Q: The target is a DUF2383 domain-containing protein from Fulvivirga: MSSEKKAIKDVLDICHDGIKGYEQAAKDIHNEEFRTIFNRLAQQRKLFIEELKNDMRDRGAELEDTGTIKGYFHRNWLDLKAKFSEKEDTVIIDEARTGEKEALEVYEKAINSDVPRYIKDRLEQQKRLIAGAIEQLNEFEREVTAHHGSSI

The starting design is a 93-residue minibinder: MSEEEKEELKEKAEKFAKADEKLYKRMLKNRVKDGKITKEQAEALMAEYKKKAADFKKTFLEGEKIESYEDLAQAQTAFFNNALVEIDQVPKQ

This is the structural model for those sequences.
Amino acid sequence: MSSEKKAIKDVLDICHDGIKGYEQAAKDIHNEEFRTIFNRLAQQRKLFIEELKNDMRDRGAELEDTGTIKGYFHRNWLDLKAKFSEKEDTVIIDEARTGEKEALEVYEKAINSDVPRYIKDRLEQQKRLIAGAIEQLNEFEREVTAHHGSSI
Amino acid sequence: MSEEEKEELKEKAEKFAKADEKLYKRMLKNRVKDGKITKEQAEALMAEYKKKAADFKKTFLEGEKIESYEDLAQAQTAFFNNALVEIDQVPKQ
């Protein structure tokens, strides 16, 4: 597999992981407000995939999207110990943040590869949105921590 | 898109906007508590956020610009991320 094809496939795989990860987080999270944001983030990851497909199609390229889940996101933060309603919201939030940090690494590696400029531009845009998601997750953790502990 | 689908998207958009506004307000409160911005700066940011959120709703949600949940999610996320960047751009005290 070429370096370009591998970089793009790694991005698609982490996006697929993110869809399932955020859908599962939305099912498990107790806080309704956080659930609403998680559902939106799952939809955002679907759009990332479609944006790449459309960009490439517009330039006569085809994107192979097998929907393969490598487990970067899904296995690291949504394993079986989190099943049912026993998982605390802090654990769900921390696992989502870990998954997003892995997504940033995959995006950075792809951006620094030999992908065409139009792909780099798209990945930079998507990477900024992933960074914004981490900021939102950081704030959710702070809210949950303040609620359980003494106010600071 | 059917009228039912448009109404469901509008409902989802309003849920996103409500959650985002509450989150933004908490982020401002925490930055005041941490001494990163003043109360006056937070109030100005919140007023500007509400104005921009109303303009966003009018332009994108009442216009025919949003055609799917994915488009809605992208537009709402981009709006909110821009608002986050603006918090860090106010002058320090």
């Amino acid at each position: 597999m070429s370096s370009e094809k591998k970089a793009i496939k790694d991005v698609l795989d982490i996006c697929h992981d993110g869809i399932k990860g955020y859908e599962q987080a939305a099912k498990d999270i107790h806080n309704e407000e956080f659930r609403t944001i998680f559902n939106r983030l799952a939809q955002q990851r679907k759009l990332f995939i479609e944006e790449l497909k459309n960009d490439m199609r517009d330039r006569g390229a085809e994107l192979e999207d097998t929907g393969t889940i490598k487990g970067y996101f899904h296995r690291n933060w949504l394993d079986l110990k989190a099943k049912f309603s026993e998982k605390e919201d802090t654990v769900i939030i921390d696992e989502a943040r870990t998954g997003e940090k892995e997504a940033l690494e995959v995006y950075e590696k792809a951006i620094n590869s030999d992908v065409p400029r139009y792909i780099k531009d798209r990945l930079e845009q998507q990477k900024r949105l992933i960074a914004g998601a981490i900021e939102q997750l950081n704030e959710f953790e702070r809210e949950v921590t303040a609620h359980h502990g003494s106010s600071i | 898109m059917s009228e039912e689908e448009k109404e469901e998207l509008k409902e989802k958009a309003e849920k996103f906007a409500k959650a985002d506004e509450k989150l933004y307000k908490r982020m401002l409160k925490n930055r005041v508590k941490d001494g990163k911005i003043t109360k006056e700066q937070a109030e100005a940011l919140m007023a500007e956020y509400k104005k921009k959120a109303a303009d966003f709703k009018k332009t994108f949600l009442e216009g025919e610009k949003i055609e799917s949940y994915e488009d809605l999610a992208q537009a709402q996320t981009a709006f909110f991320n821009n608002a986050l960047v603006e918090i860090d751009q106010v002058p320090k005290q």

Where do they meet?

A: The binder's first and third helices lie against a helical face of the target. From helix 1, Phe16 and Ala19 rest on the target's Thr36, Asp20 pairs with its Arg40, and Lys22 and Arg26 reach an acidic patch around its Glu33. Helix 3 runs past the target's Gln43, Gln44, Leu47 and Leu129. All structures and binding changes here are computed predictions, not measurements.

Q: Is it true that mutating the binder with Q74T/L84D would leave predicted binding unaffected?

A: No, it would drop sharply. In helix 3, Gln74 lies against the target's Leu47, while Leu84 has no steady partner. The variant has no reliable pose, so neither mutation can be singled out.

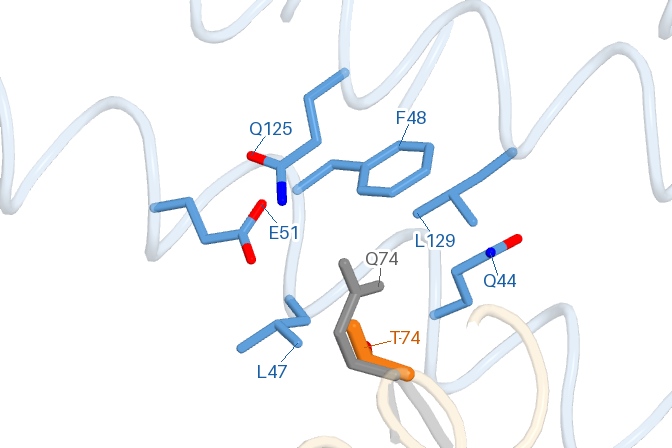
Q74T overlaid on the earlier pose near Gln44, Leu47 and Phe48, with the old side chain gray, the new one orange and target residues blue. Dashes in these pictures mark polar contacts in a single prediction; the text goes by what most predictions agree on, which may be fewer bonds.

Q: Where does R26F/N81D stand relative to the starting design?

A: Far behind in the predictions, with no dependable pose. Arg26 forms salt bridges with the target's Glu33 and Glu143, which phenylalanine cannot do. Asn81 touches the target's Leu129, an unwelcoming neighbor for aspartate's charge. Either could be responsible.

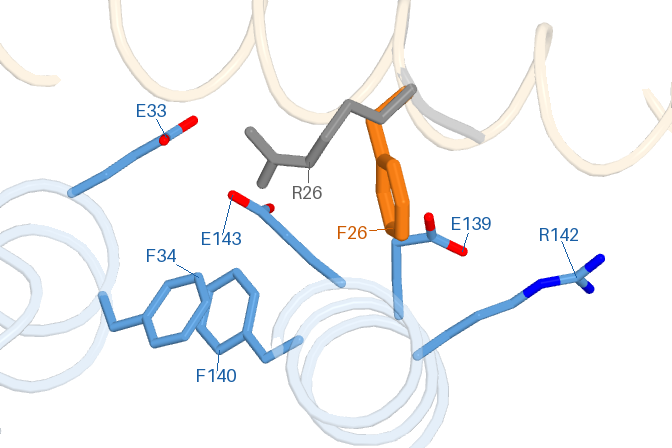
R26F overlaid on the earlier pose, with the target's Glu33, Glu139, Phe140 and Glu143.

Q: Does L23M/V85L help or hurt?

A: It helps predicted binding greatly and becomes the working design. Met23 keeps leucine's contact with the target's Gln136. Val85 has no consistent partner, whereas the longer Leu85 reaches the target's Gln125, Arg128 and Leu129. That added nonpolar packing is a plausible cause, though the mutations arrive together.

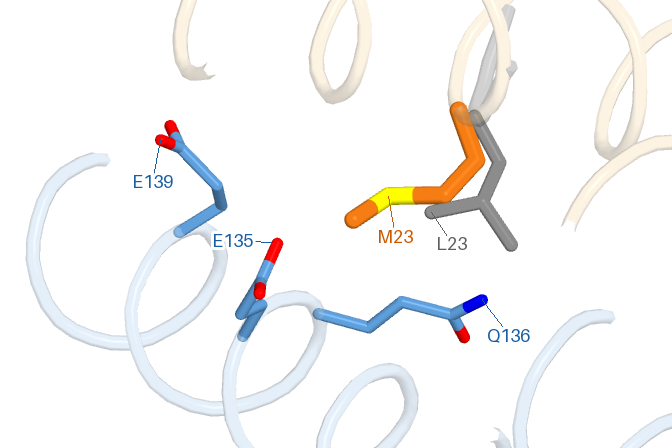
L23M near the target's Glu135, Gln136 and Glu139, with the old binder overlaid on the new pose.

Q: True or false: A19D/L85M would cost the binder some predicted binding.

A: True, a great deal. Ala19 sits against the target's Ile37; aspartate shifts to Thr36 and brings a charge near that nonpolar spot. Met85 keeps the target's Gln125 and Leu129 but loses Arg128. Both changes could contribute.

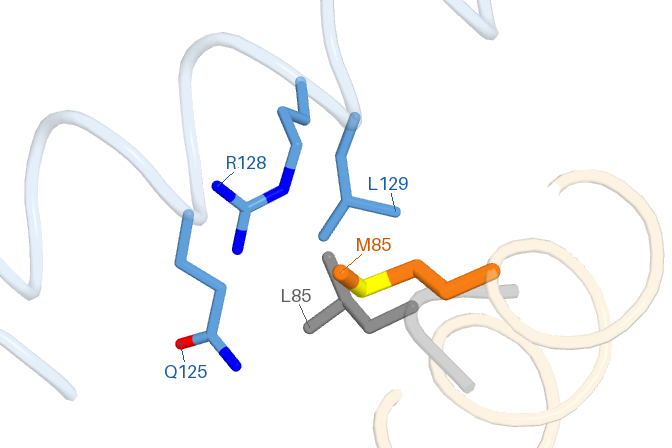
L85M beside the target's Gln125, Arg128 and Leu129.

Q: Would A73N/F80Y leave predicted binding as it is?

A: No, it would rise, and this becomes the working design. Asn73 lies against the target's Gln43, as alanine does. Tyr80 grazes the target's Arg40, where phenylalanine has no lasting contact, and the binder's Phe16 gains Gln43. Polar groups may suit these polar neighbors, but the credit cannot be divided.

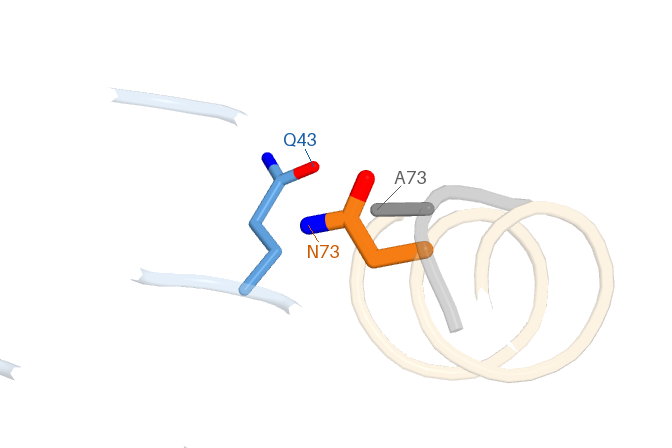
A73N beside the target's Gln43.

Q: Where does D20E/N30R stand against the working design?

A: Level in the predictions, so it is not kept. Glu20 preserves the salt bridge to the target's Arg40. Asn30 only brushes the target's Glu135 and Glu139, while Arg30 pairs with Glu139, close to the like-charged Arg142. Meanwhile, the binder's Phe16 and Met27 lose some packing.

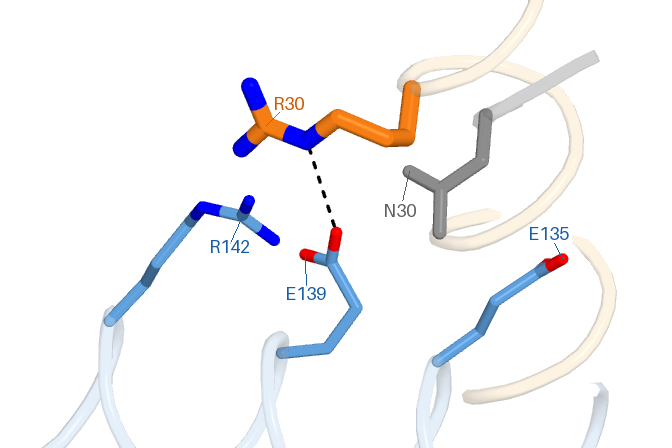
N30R with the target's Glu135, Glu139 and Arg142.

Q: Does N30D/L85S help or hurt?

A: It hurts badly in the model, leaving no reliable pose. Asp30 would put a negative charge near the target's Glu135 and Glu139, and serine is probably too small and polar to replace Leu85 against the target's Leu129.

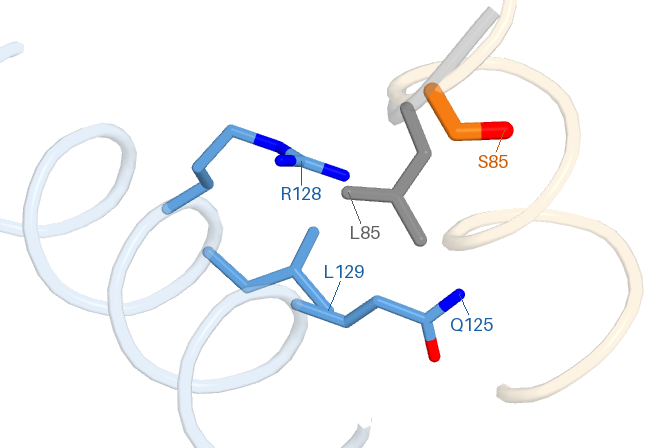
L85S overlaid on the earlier pose, with the target's Gln125, Arg128 and Leu129.

Q: True or false: A19R/R31Y is expected to cost binding.

A: True, and the predicted loss is large. Arg19 hardly reaches the target's Thr36, where alanine sits snugly, and the binder's Phe16 and Lys22 lose contacts. Tyr31 gains a hydrogen bond to the target's Glu135, which Arg31 only skims. Crowding at position 19 is a possible explanation.

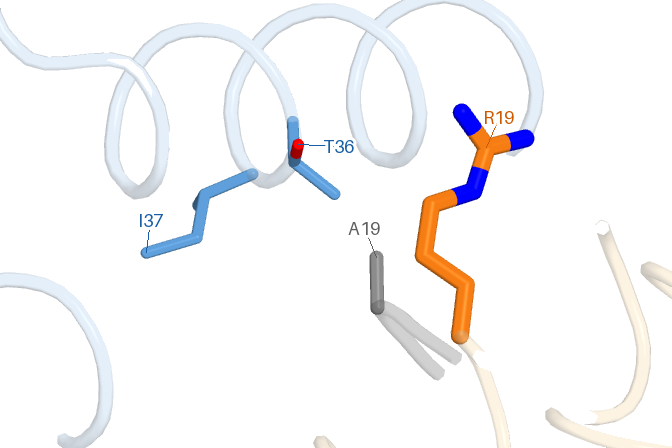
A19R beside the target's Thr36 and Ile37.

Q: Is it true that E21Y would leave predicted binding unaffected?

A: Yes, essentially. Neither glutamate nor tyrosine at this helix 1 position engages the target steadily, which probably explains the tolerance. The working design stays.

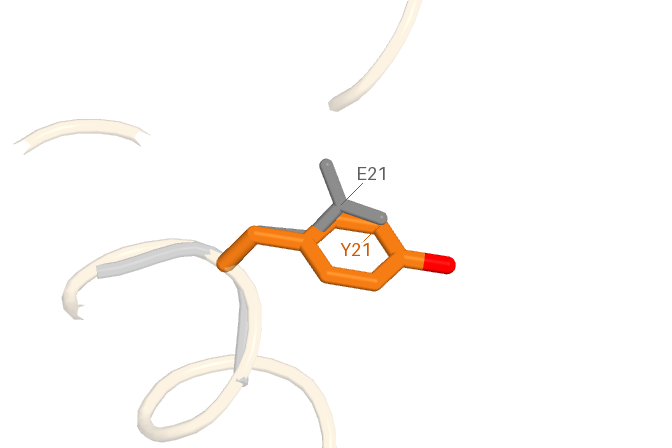
E21Y, with no target residue close enough to draw.

Q: How does F16L/N81L compare with the working design?

A: It is predicted to be level and is not adopted. Leu16 keeps the target's Arg40 but gives up phenylalanine's contacts with Thr36 and Gln43. Leu81 trades asparagine's hydrogen bond to the target's Gln44 for packing and retains Leu129. Gains elsewhere, including a hydrogen bond from the binder's Asn73 to Arg40, may compensate.

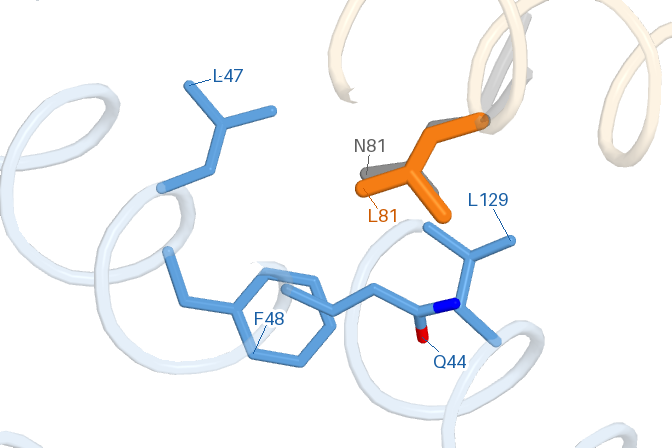
N81L among the target's Gln44, Leu47, Phe48 and Leu129.

Q: Does Q76S help or hurt?

A: It hurts predicted binding severely. Gln76, in helix 3, just brushes the target's Arg40, while serine hydrogen-bonds to it, and the binder's Phe16 loses the target's Gln43. These small changes do not explain so large a drop.

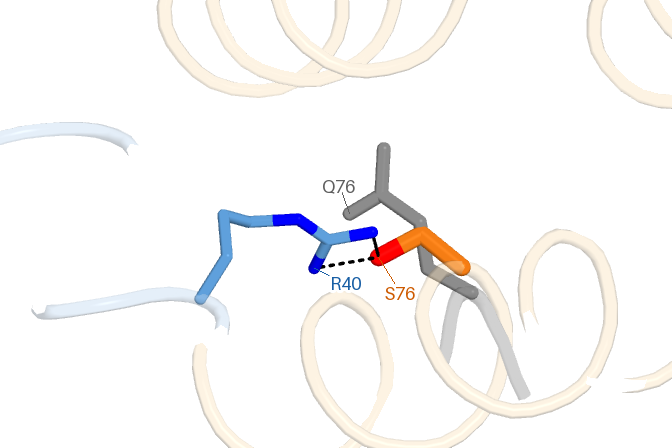
Q76S beside the target's Arg40.

Q: True or false: L85N would weaken predicted binding.

A: True, greatly. Asparagine loses leucine's packing on the target's Gln125 and Leu129 and scarcely meets Arg128. The binder's Asn81 also loses its hydrogen bond to the target's Gln44. Since this mutation comes alone and the residues are similar in size, it suggests that leucine's nonpolar surface matters here.

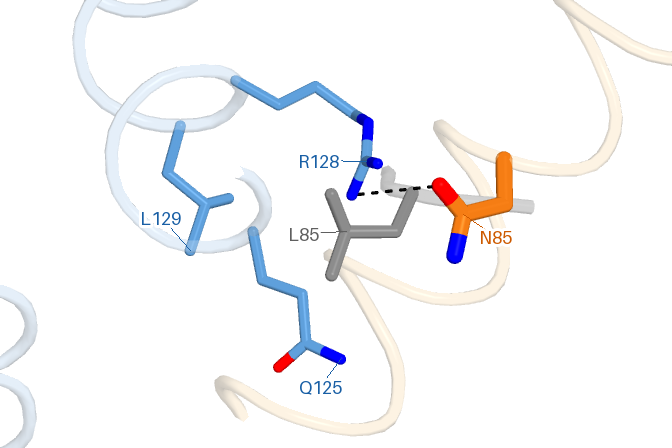
L85N with the target's Gln125, Arg128 and Leu129.

Q: Would T77Y/L84V leave predicted binding unchanged?

A: No, it would fall steeply. Thr77 hydrogen-bonds to the target's Arg40 and rests on Gln44 and Leu47. Tyrosine reaches further, hydrogen-bonding to the target's Gln136 and Ala133 backbone, but the pose shifts and the binder's Phe16, Ala19 and Met27 lose contacts. Val84 also loses leucine's hold on the target's Leu129. The ring may gain its contacts at the expense of overall fit.

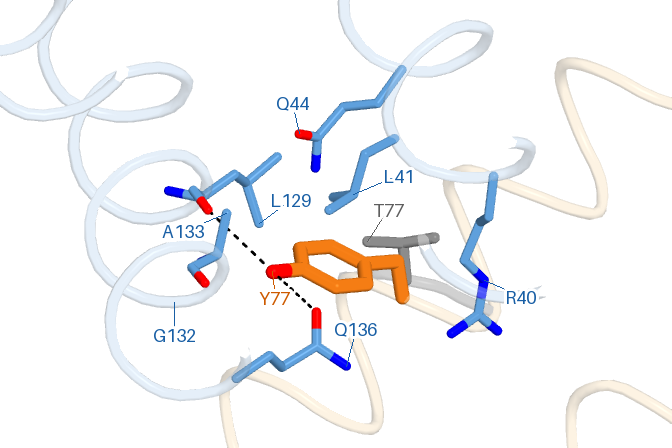
T77Y near the target's Arg40, Gln44, Ala133 and Gln136, with the old binder overlaid on the new pose.

Q: Where does N30R alone stand?

A: Ahead in the predictions, and it becomes the working design. Arginine replaces asparagine's glancing contacts with a salt bridge to the target's Glu139 and packing on Glu139 and Arg142, apparently outweighing repulsion from the latter. This suggests that D20E offsets the benefit when the two are combined.

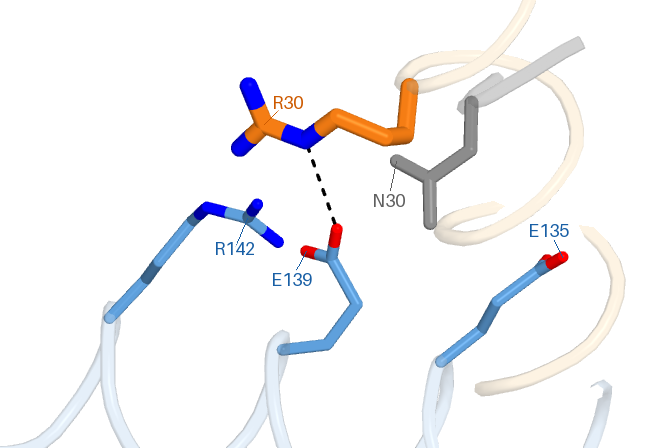
N30R beside the target's Glu135, Glu139 and Arg142.

Q: Does M23K/D88Y help or hurt?

A: It hurts predicted binding heavily, and no credible pose emerges. Met23 nestles against the target's Gln136, Glu139 and Phe140, where lysine might bury a charge. Tyr88 removes an acid lying against the target's Arg128. Their effects cannot be separated.

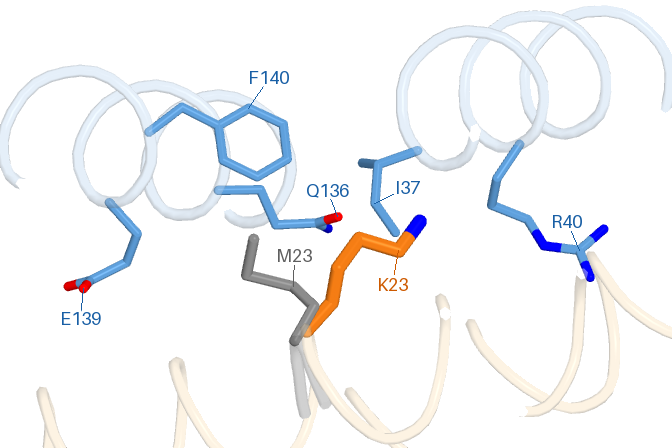
M23K overlaid on the earlier pose, with the target's Ile37, Arg40, Gln136, Glu139 and Phe140.

Q: True or false: with Arg30 in place, Q76S would cost predicted binding.

A: False; the model retains it, though the mutation is not kept. Gln76 now both lies against the target's Arg40 and hydrogen-bonds to it, and serine preserves the hydrogen bond. The contacts leave unclear why the same mutation is so costly with Asn30.

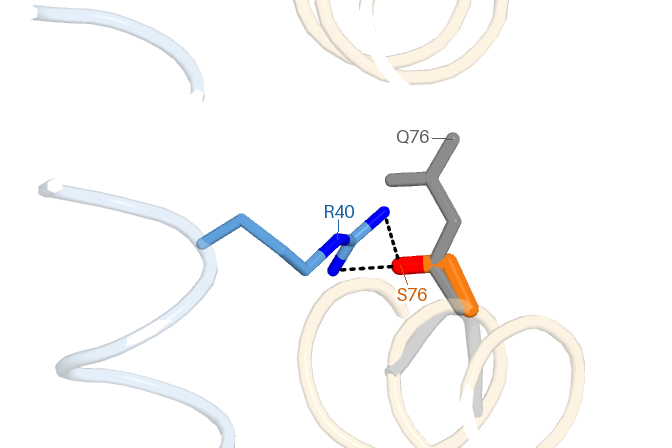
Q76S with the target's Arg40.

Q: Is it true that Q74R/Q76S would leave predicted binding unaffected?

A: Yes, essentially, so the working design stays. Gln74 only skims the target's Leu47 and Glu50, whereas Arg74 forms a salt bridge with Glu50. Ser76 again bonds to the target's Arg40. As Q76S alone is level too, the new bridge seems to add little, perhaps because water competes for it.

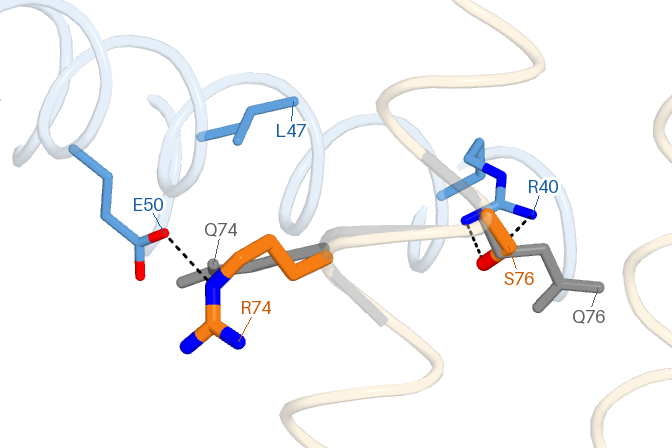
Q74R and Q76S with the target's Arg40, Leu47 and Glu50.

Q: Which design comes out best?

A: The one carrying L23M/N30R/A73N/F80Y/V85L, predicted to bind far better than the start, with a confidently modelled interface: MSEEEKEELKEKAEKFAKADEKMYKRMLKRRVKDGKITKEQAEALMAEYKKKAADFKKTFLEGEKIESYEDLNQAQTAFYNNALLEIDQVPKQ

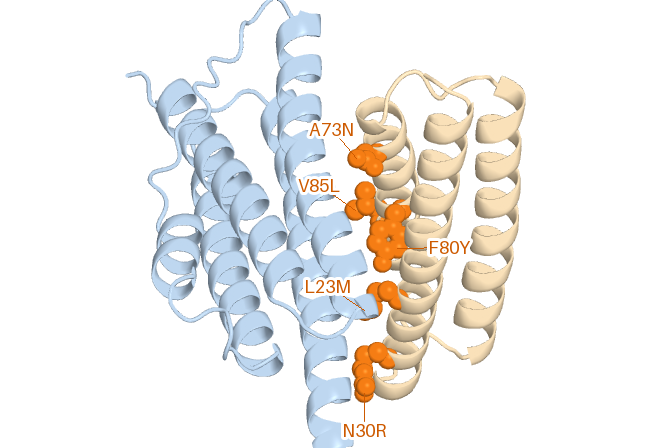
The whole final complex, with the target pale blue, the binder pale orange and side chains that differ from the start as orange spheres.

Q: What does this target want from a binder?

A: On helix 1, the predictions favor positive side chains facing the target's acids: Lys15, Lys22, Arg26, Arg30 and Arg31 pair with the patch formed by Glu32, Glu33, Glu135, Glu139 and Glu143, with direct evidence of benefit for Arg30. The binder's Phe16, small Ala19, Met23 and Met27 supply packing, and Asp20 meets the target's Arg40.

On helix 3, they favor leucine at 85, alongside Leu84, against the target's Leu129. The binder's polar Asn73, Gln76, Thr77, Tyr80 and Asn81 line the target's Arg40, Gln43 and Gln44.

They most clearly disfavor a polar residue at binder position 85. Charges at 19 or 23, loss of Arg26, an acid at 30 and a bulky ring at 77 also look risky, although each appears only alongside another mutation. Extra contacts alone do not ensure a predicted gain, and a mutation tolerated in one design can be costly in another.